Researcher: How does a nanobody grip a patch made mostly of loops, where greasy side chains lie among charged ones and exposed backbone? That is the problem on this acyl-CoA thioesterase from Bacteroidota.

The target sequence is: MLDFTTTLRVRYSEVDPSGFVYNGHYATFYEVGRTAAIKQMGLSYKEVEERGVVMPLIYQNMRFYSPAFYDDLLTIKVIIKEIPKARITFFYEIYNEAGKKINTGENALAFIDKETYRPLRAPAWFVELFQKELDKRG

The starting nanobody is: QVKLEESGGGLVQAGGSLRLSCAASGRTDSLVFSGWFRQTPGKERELVAAIIWSNGLTHYADSVKGRFTISRDNAKSTVYLQMNSLKPEDTAVYYCAALEAETLRYYWGPGTQVTVSS

The two are predicted to dock like this:
């Protein structure tokens, strides 16, 4: 199991006129966290695509416990429980500055050959990043 | 289960146009992407175009870029392939395909013949 954290500050464009973050923007917060997690392991989505793989979203679930507001500093925790096989599954926890868990989520991405659009198992070079990070923490 | 049915194939002169439709029924709320493949006798099915349901991004084979356009109608669970500037080498059976999210398995339509005469 690996976990990663990053932070983001809620921007004015992310809130509705009442000052609350619109629920749809939490999908973007997950993407920020997921991208940061992969990059912390030493890879970007651009590099994944350059190696001939696209990673479309399969599903996404979100639960909302408390609102977030303009200028809040949010902590996004991204959790990967299993080494990827046919898909990679991410779990998300979002905390406000008071340390309160305000949102949780789950999503999964497939591995698809960029040219043929056929499903793949997770590439060995992708799996090795997880193994190296597990070993490093171990 | 997802069931796919193509329509719009036929005979057309080189330089002409056709529009293929693919109607999806069943568990259409769990598709990752839909697309079009084509097959000529003795060859494997090859990708023509794909569209990702979650974000609308499209992909095209190099041989059809600029001539073919894939689009969708979410309300009807339908995917379209607009084929312009058709060439004799575009002659093939065209198959609608969809990748299902739970199983990561392709579902295929029965195919529709497209014939481009010179």
């Amino acid at each position: 199991m690996l976990d990663f954290t990053t932070t983001l500050r809620v921007r004015y464009s992310e809130v509705d006129p009442s000052g609350f973050v619109y629920n749809g923007h939490y999908a973007t917060f997950y993407e920020v966290g997921r991208t940061a997690a992969i990059k912390q392991m030493g890879l970007s989505y651009k590099e994944v695509e350059e190696r001939g793989v696209v990673m479309p979203l399969i599903y996404q679930n979100m639960r909302f416990y408390s609102p977030a507001f303009y200028d809040d500093l949010l902590t996004i925790k991204v959790i990967i429980k299993e080494i990827p096989k046919a898909r990679i599954t991410f779990f998300y926890e979002i905390y406000n500055e008071a340390g309160k868990k305000i949102n949780t989520g789950e999503n999964a991405l497939a591995f698809i050959d960029k040219e043929t659009y056929r499903p793949l198992r997770a590439p060995a070079w992708f799996v090795e990043l997880f193994q190296k990070e597990l070993d490093k923490r171990g | 289960q997802v069931k796919l049915e193509e329509s719009g194939g036929g005979l057309v002169q080189a330089g002409g146009s056709l529009r293929l439709s693919c109607a999806a029924s069943g568990r259409t709320d769990s598709l990752v992407f839909s697309g079009w493949f084509r097959q000529t006798p003795g060859k494997e099915r090859e990708l023509v175009a794909a569209i990702i349901w979650s974000n609308g991004l499209t992909h095209y084979a190099d041989s059809v870029k600029g001539r073919f356009t894939i689009s969708r109608d979410n309300a009807k669970s339908t995917v379209y392939l607009q084929m312009n500037s058709l060439k004799p080498e575009d002659t093939a059976v065209y198959y609608c395909a969809a990748l299902e999210a739970e199983t990561l398995r392709y579902y295929w339509g029965p195919g529709t013949q497209v014939t481009v005469s010179s």

Modeller: Every structure and binding effect here is computed, not measured. Numbering runs sequentially along each chain, with no antibody scheme. The target offers nonpolar surface at Pro56, Ile58, Ala86, Ala110, Ile112, Tyr117 and Pro119, with positive charges at Arg87 and Arg118. Each design swaps nanobody residues in the baseline, the best design so far.

Researcher: What do L104W and Y106H do in CDR3?

Modeller: Predicted binding is sharply reduced. In the baseline, Leu104 rests on target Ala86, while Tyr106 hydrogen-bonds to the backbone of target Tyr117 and lies against Arg118 and Pro119. The new design has no reliable placement. Tryptophan may be too bulky, or histidine too short to reach that backbone.

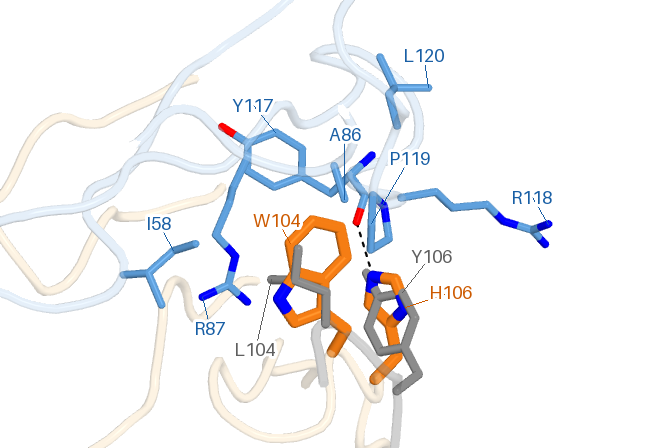
L104W and Y106H near target Ala86, Tyr117, Arg118 and Pro119, with old side chains gray, new ones orange and target residues blue. Only one of the repeated predictions is pictured each time, with dashes for its possible hydrogen bonds; the text counts only contacts that most of the models share.

Researcher: And F33Y in CDR1 with I52L in CDR2?

Modeller: That is a poorer predicted binder. Phe33 sits against target Ile112 and Tyr117, and Ile52 against target Pro56. One swap adds a hydroxyl in nonpolar surroundings and the other moves a branch point. Either could spoil the fit, but the modelled complex is too uncertain to say.

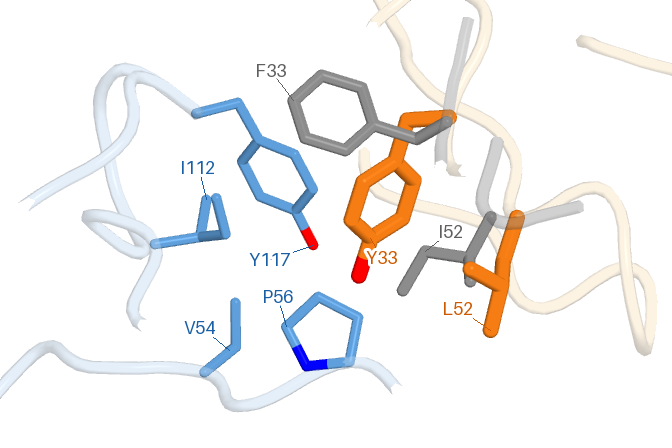
F33Y and I52L with target Pro56, Ile112 and Tyr117.

Researcher: What about I52W with L104F?

Modeller: Predicted binding is reduced. Aromatic rings replace the aliphatic side chains that meet target Pro56 and Ala86, and no dependable pose emerges. Perhaps at least one site lacks room for a rigid ring.

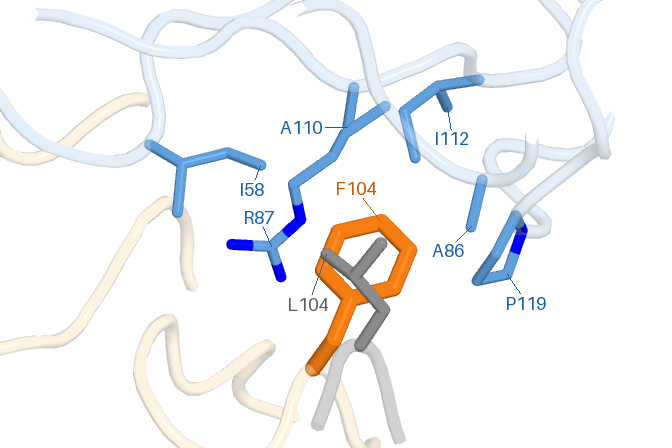
L104F among target Ile58, Ala86, Arg87, Ala110 and Pro119.

Researcher: Suppose we combine L104G and Y106W.

Modeller: The result is a much poorer predicted binder, with no settled position on the target. Glycine removes the side chain covering target Ala86. Tryptophan stays aromatic but lacks the hydroxyl that can reach the backbone of target Tyr117. Both losses could matter.

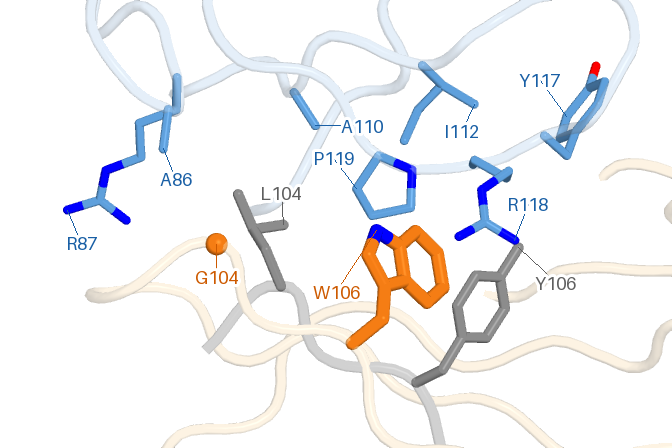
Y106W and L104G beside target Ala86, Tyr117, Arg118 and Pro119.

Researcher: How does I52M fare alone?

Modeller: Predicted binding is improved, and this becomes the baseline. Met52 touches target Pro56 just as isoleucine does, and the nanobody's Val32 gains contact with target Ile58. A flexible, unbranched side chain may let the neighbouring loops settle more closely in this setting.

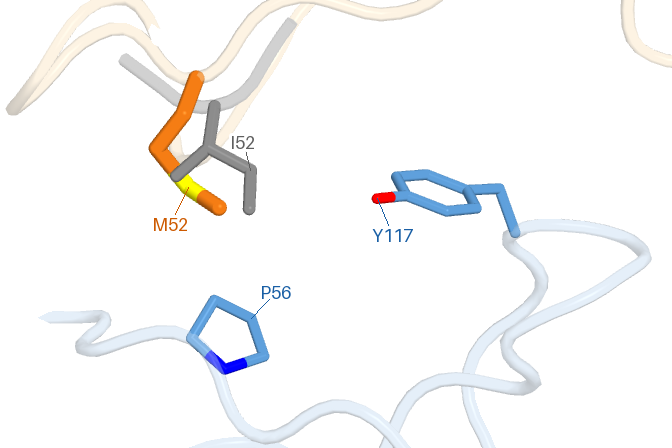
I52M with target Pro56 and Tyr117.

Researcher: With Met52 in place, what comes of E102L and Y106R?

Modeller: They make a poorer predicted binder. The backbone of Glu102 hydrogen-bonds to target Arg87, whereas Leu102 only grazes it. Arg106 still lies along target Tyr117, Arg118 and Pro119, but its hydrogen bond shifts to the backbone of Thr116, and its positive charge sits near Arg118. Elsewhere, Met52 picks up target Tyr117 and Val32 loses target Ile58. Charge repulsion and the missing Arg87 bond are both plausible costs.

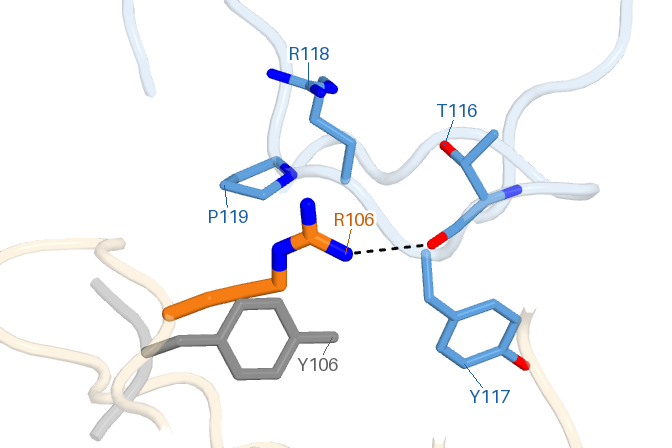
Y106R alongside target Thr116, Tyr117, Arg118 and Pro119.

Researcher: And A101V with E102T, also in CDR3?

Modeller: Here predicted binding is reduced. Val101 keeps alanine's contact with target Ile58, and both new residues form backbone hydrogen bonds to target Arg87, so the contacts don't explain the decline. Adjacent beta-branched residues might strain the loop, or the negative charge of Glu102 might be missed near Arg87.

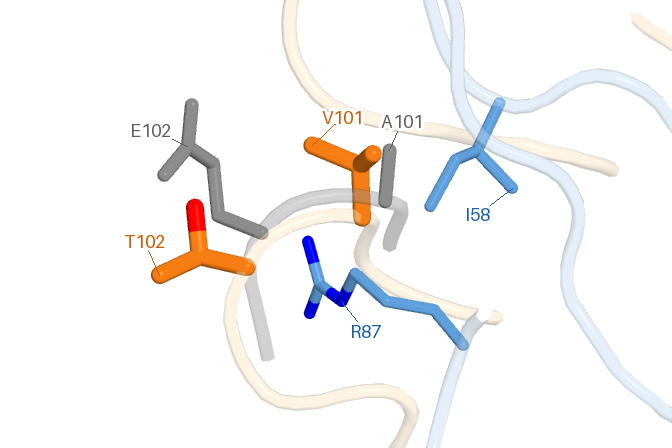
A101V and E102T next to target Ile58 and Arg87.

Researcher: What happens in CDR1 with V32E and F33L?

Modeller: Predicted binding is greatly reduced, and the pose becomes uncertain. Val32 nestles against target Pro56 and Ile58, where a carboxylate would give up water without an obvious partner. Leucine also offers less surface than phenylalanine to target Ile112 and Tyr117. This design cannot separate the two effects.

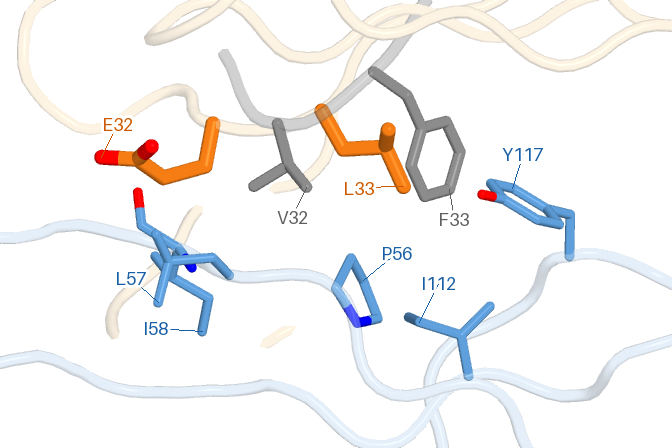
V32E and F33L facing target Pro56, Ile58, Ile112 and Tyr117.

Researcher: What about M52I together with L104G?

Modeller: It is a far poorer predicted binder and has no trustworthy pose. Position 52, over target Pro56, returns to its original residue, so only Gly104 distinguishes this from the starting nanobody, which does dock. That points to the loss of Leu104, which covers target Ala86 and Ala110 in the baseline. Glycine probably leaves a gap and loosens the loop.

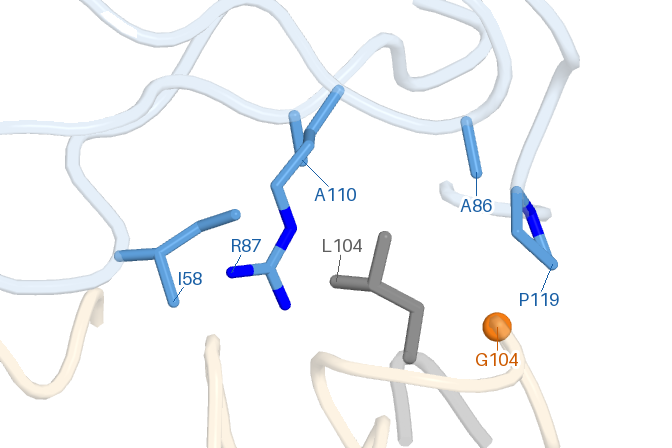
L104G near target Ile58, Ala86, Ala110 and Pro119.

Researcher: And E102Q paired with L104W?

Modeller: Predicted binding is heavily reduced. Glutamine could in principle keep the backbone bond of Glu102 to target Arg87, though it drops the charge. Tryptophan must fit where leucine meets target Ala86 and Ala110. The pose is unresolved, as in the earlier design with Trp104, so I suspect crowding without being able to isolate it.

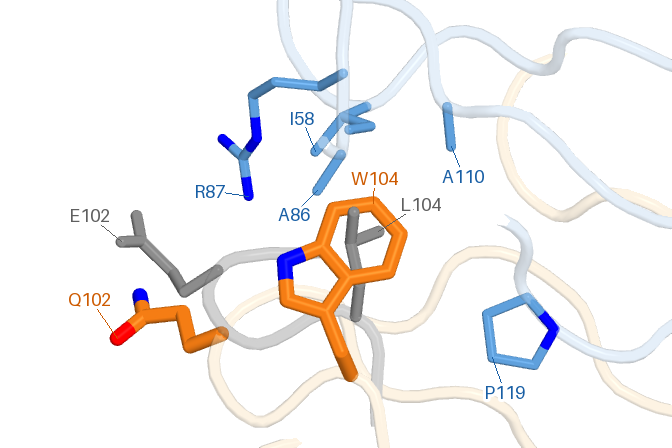
L104W and E102Q around target Ala86, Arg87 and Ala110.

Researcher: What does Y106N do by itself?

Modeller: That single swap gives a much poorer predicted binder, with no convincing placement. Asparagine can form hydrogen bonds, but it is probably too short to reach the backbone of target Tyr117 while covering Arg118 and Pro119. Tyrosine seems to supply reach, a flat face and a polar tip together.

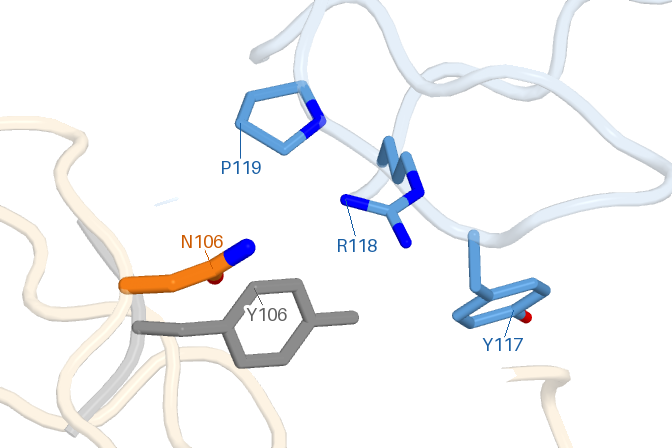
Y106N beside target Tyr117, Arg118 and Pro119.

Researcher: How about F33Y with L99Y in CDR3?

Modeller: Predicted binding is reduced by a wide margin. Phe33 meets target Ile112 and Tyr117, and Leu99 meets target Pro119. Tyrosines add bulk and hydroxyls to this nonpolar cluster, which may have neither space nor partners for them. With no firm pose, that remains an inference.

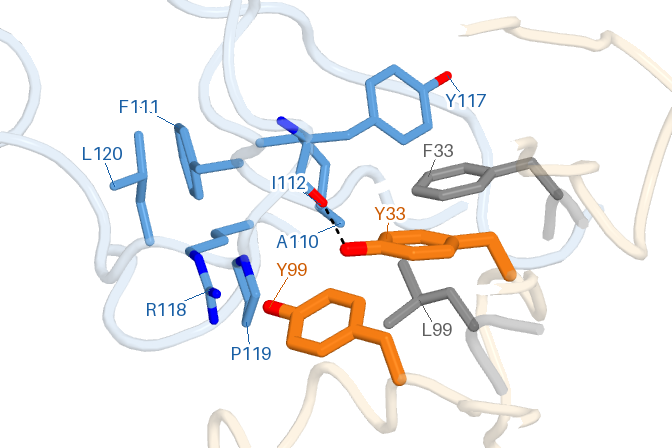
F33Y and L99Y near target Ile112, Tyr117 and Pro119.

Researcher: And F33S with L104M?

Modeller: A far poorer predicted binder results, and its position is unclear. Serine is small and polar, so it could hardly replace the ring against target Ile112 and Tyr117. Methionine stays greasy but lacks leucine's branched shape over target Ala86 and Ala110. Serine is the bigger chemical change, though either may contribute.

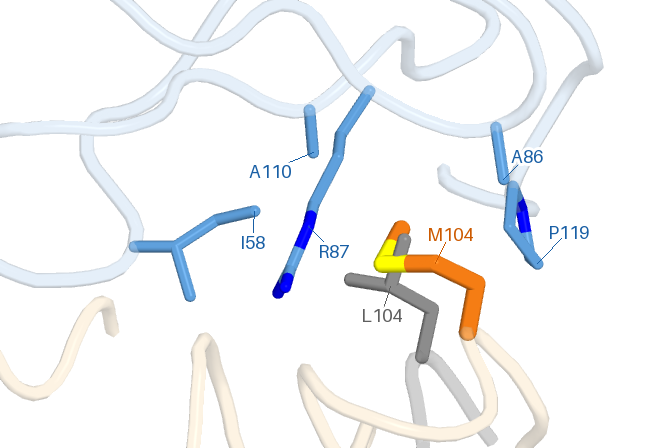
L104M with target Ile58, Ala86, Ala110 and Pro119.

Researcher: What is the effect of A101Y and Y106K?

Modeller: Predicted binding is strongly reduced. A large ring replaces the methyl group touching target Ile58, and lysine trades the ring and hydroxyl of Tyr106 for a positive charge near target Arg118. Crowding and repulsion are reasonable guesses, since there is no credible pose to inspect.

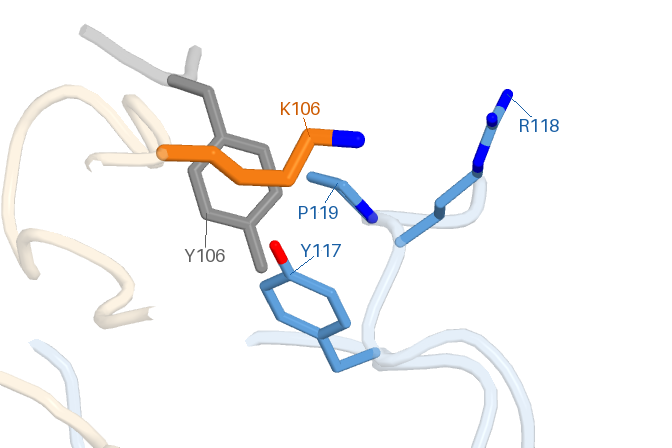
Y106K by target Tyr117, Arg118 and Pro119.

Researcher: What about F33L with T58I, at the nanobody's own position 58 in CDR2?

Modeller: This is a better predicted binder and the new baseline. Leu33 keeps target Tyr117 but lets go of Ile112. Met52 gains target Tyr117, while Ala101 loses target Ile58. Neither threonine nor isoleucine at nanobody position 58 touches the target consistently, so any effect there is probably indirect. The contacts don't account for the gain, and neither swap can claim it alone. Since leucine is tolerated here, Glu32 looks the likelier problem in the earlier V32E and F33L design.

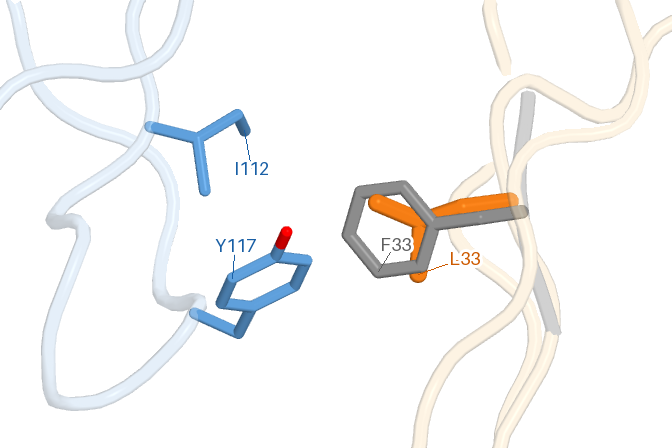
F33L against target Ile112 and Tyr117.

Researcher: From there, what do M52I and A101G do?

Modeller: Predicted binding is improved, so both swaps join the baseline. Ile52 keeps target Pro56 but lacks methionine's contact with Tyr117, and Leu104 loses target Ala110. Gly101 retains the backbone hydrogen bond to target Arg87. Those contacts offer no clear reason for the improvement. Glycine may let CDR3 bend more comfortably, at little cost now that Ala101 no longer touches target Ile58. Any advantage of Met52 may depend on its surroundings.

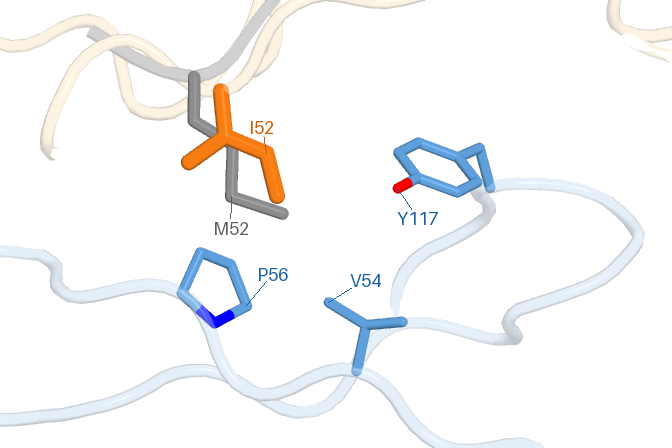
M52I near target Val54, Pro56 and Tyr117.

Researcher: And L104V on that baseline?

Modeller: It is a poorer predicted binder. Leucine rests on target Ala86, while the shorter valine only brushes Ala86, Ala110 and Pro119. Leu99 gains target Ile112, but Glu102 loses its backbone bond to target Arg87, and both Tyr106 and framework Trp108 come away from target Arg118. Leucine therefore seems to help position the whole loop.

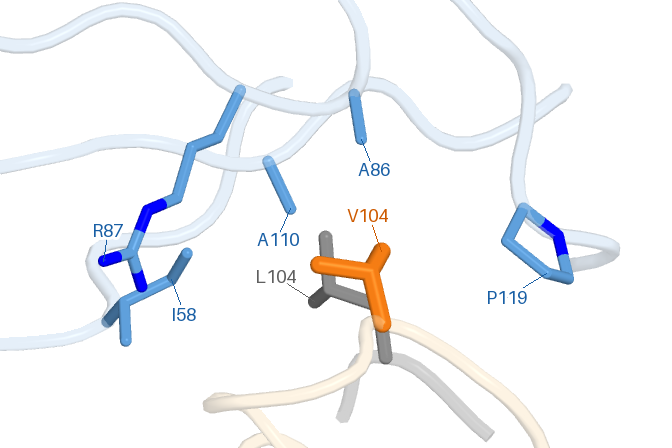
L104V among target Ile58, Ala86, Arg87, Ala110 and Pro119.

Researcher: Which design comes out best overall?

Modeller: The one carrying F33L, T58I and A101G, with position 52 back at isoleucine. It is a much better predicted binder than the start, and its interface is modelled with confidence.

Its sequence is: QVKLEESGGGLVQAGGSLRLSCAASGRTDSLVLSGWFRQTPGKERELVAAIIWSNGLIHYADSVKGRFTISRDNAKSTVYLQMNSLKPEDTAVYYCAALEGETLRYYWGPGTQVTVSS

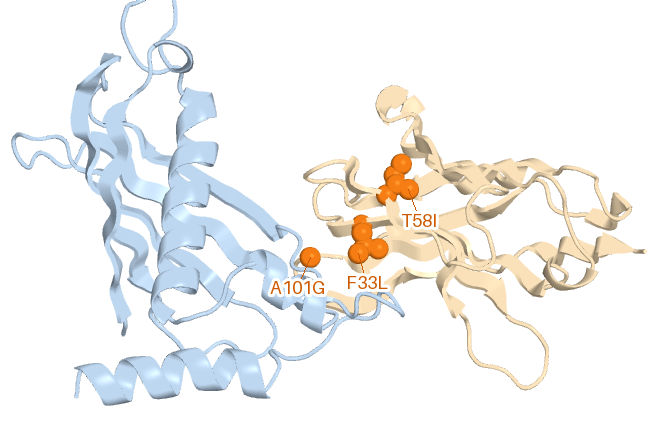
The final complex, with the target pale blue, the nanobody pale orange and side chains that differ from the start as orange spheres.

Researcher: So what does this target want from a binder?

Modeller: The predictions favor close cover of the target loop from Tyr117 to Pro119. The nanobody's Tyr106 lies along that stretch and hydrogen-bonds to its backbone, and every design replacing it fares worse. Nanobody Leu33, Leu47, Ala50 and His59 surround target Tyr117, and Leu99 covers target Pro119. Framework Phe37 and Trp108 rest against target Arg118, to which the backbone of Arg45 also bonds.

Elsewhere, they favor moderate nonpolar side chains: Val32 on target Pro56 and Ile58, isoleucine or methionine at 52 on target Pro56, and leucine in particular at 104 on target Ala86. Position 101 appears best kept small, with Glu102 beside it, so that both backbones can bond to target Arg87.

They disfavor shortening Leu104 or putting asparagine at 106. With less certainty, because those swaps come in pairs, they also argue against new aromatic bulk at 52, 99, 101 or 104, charge at 32, hydroxyls at 33, and a positive side chain at 106 beside target Arg118.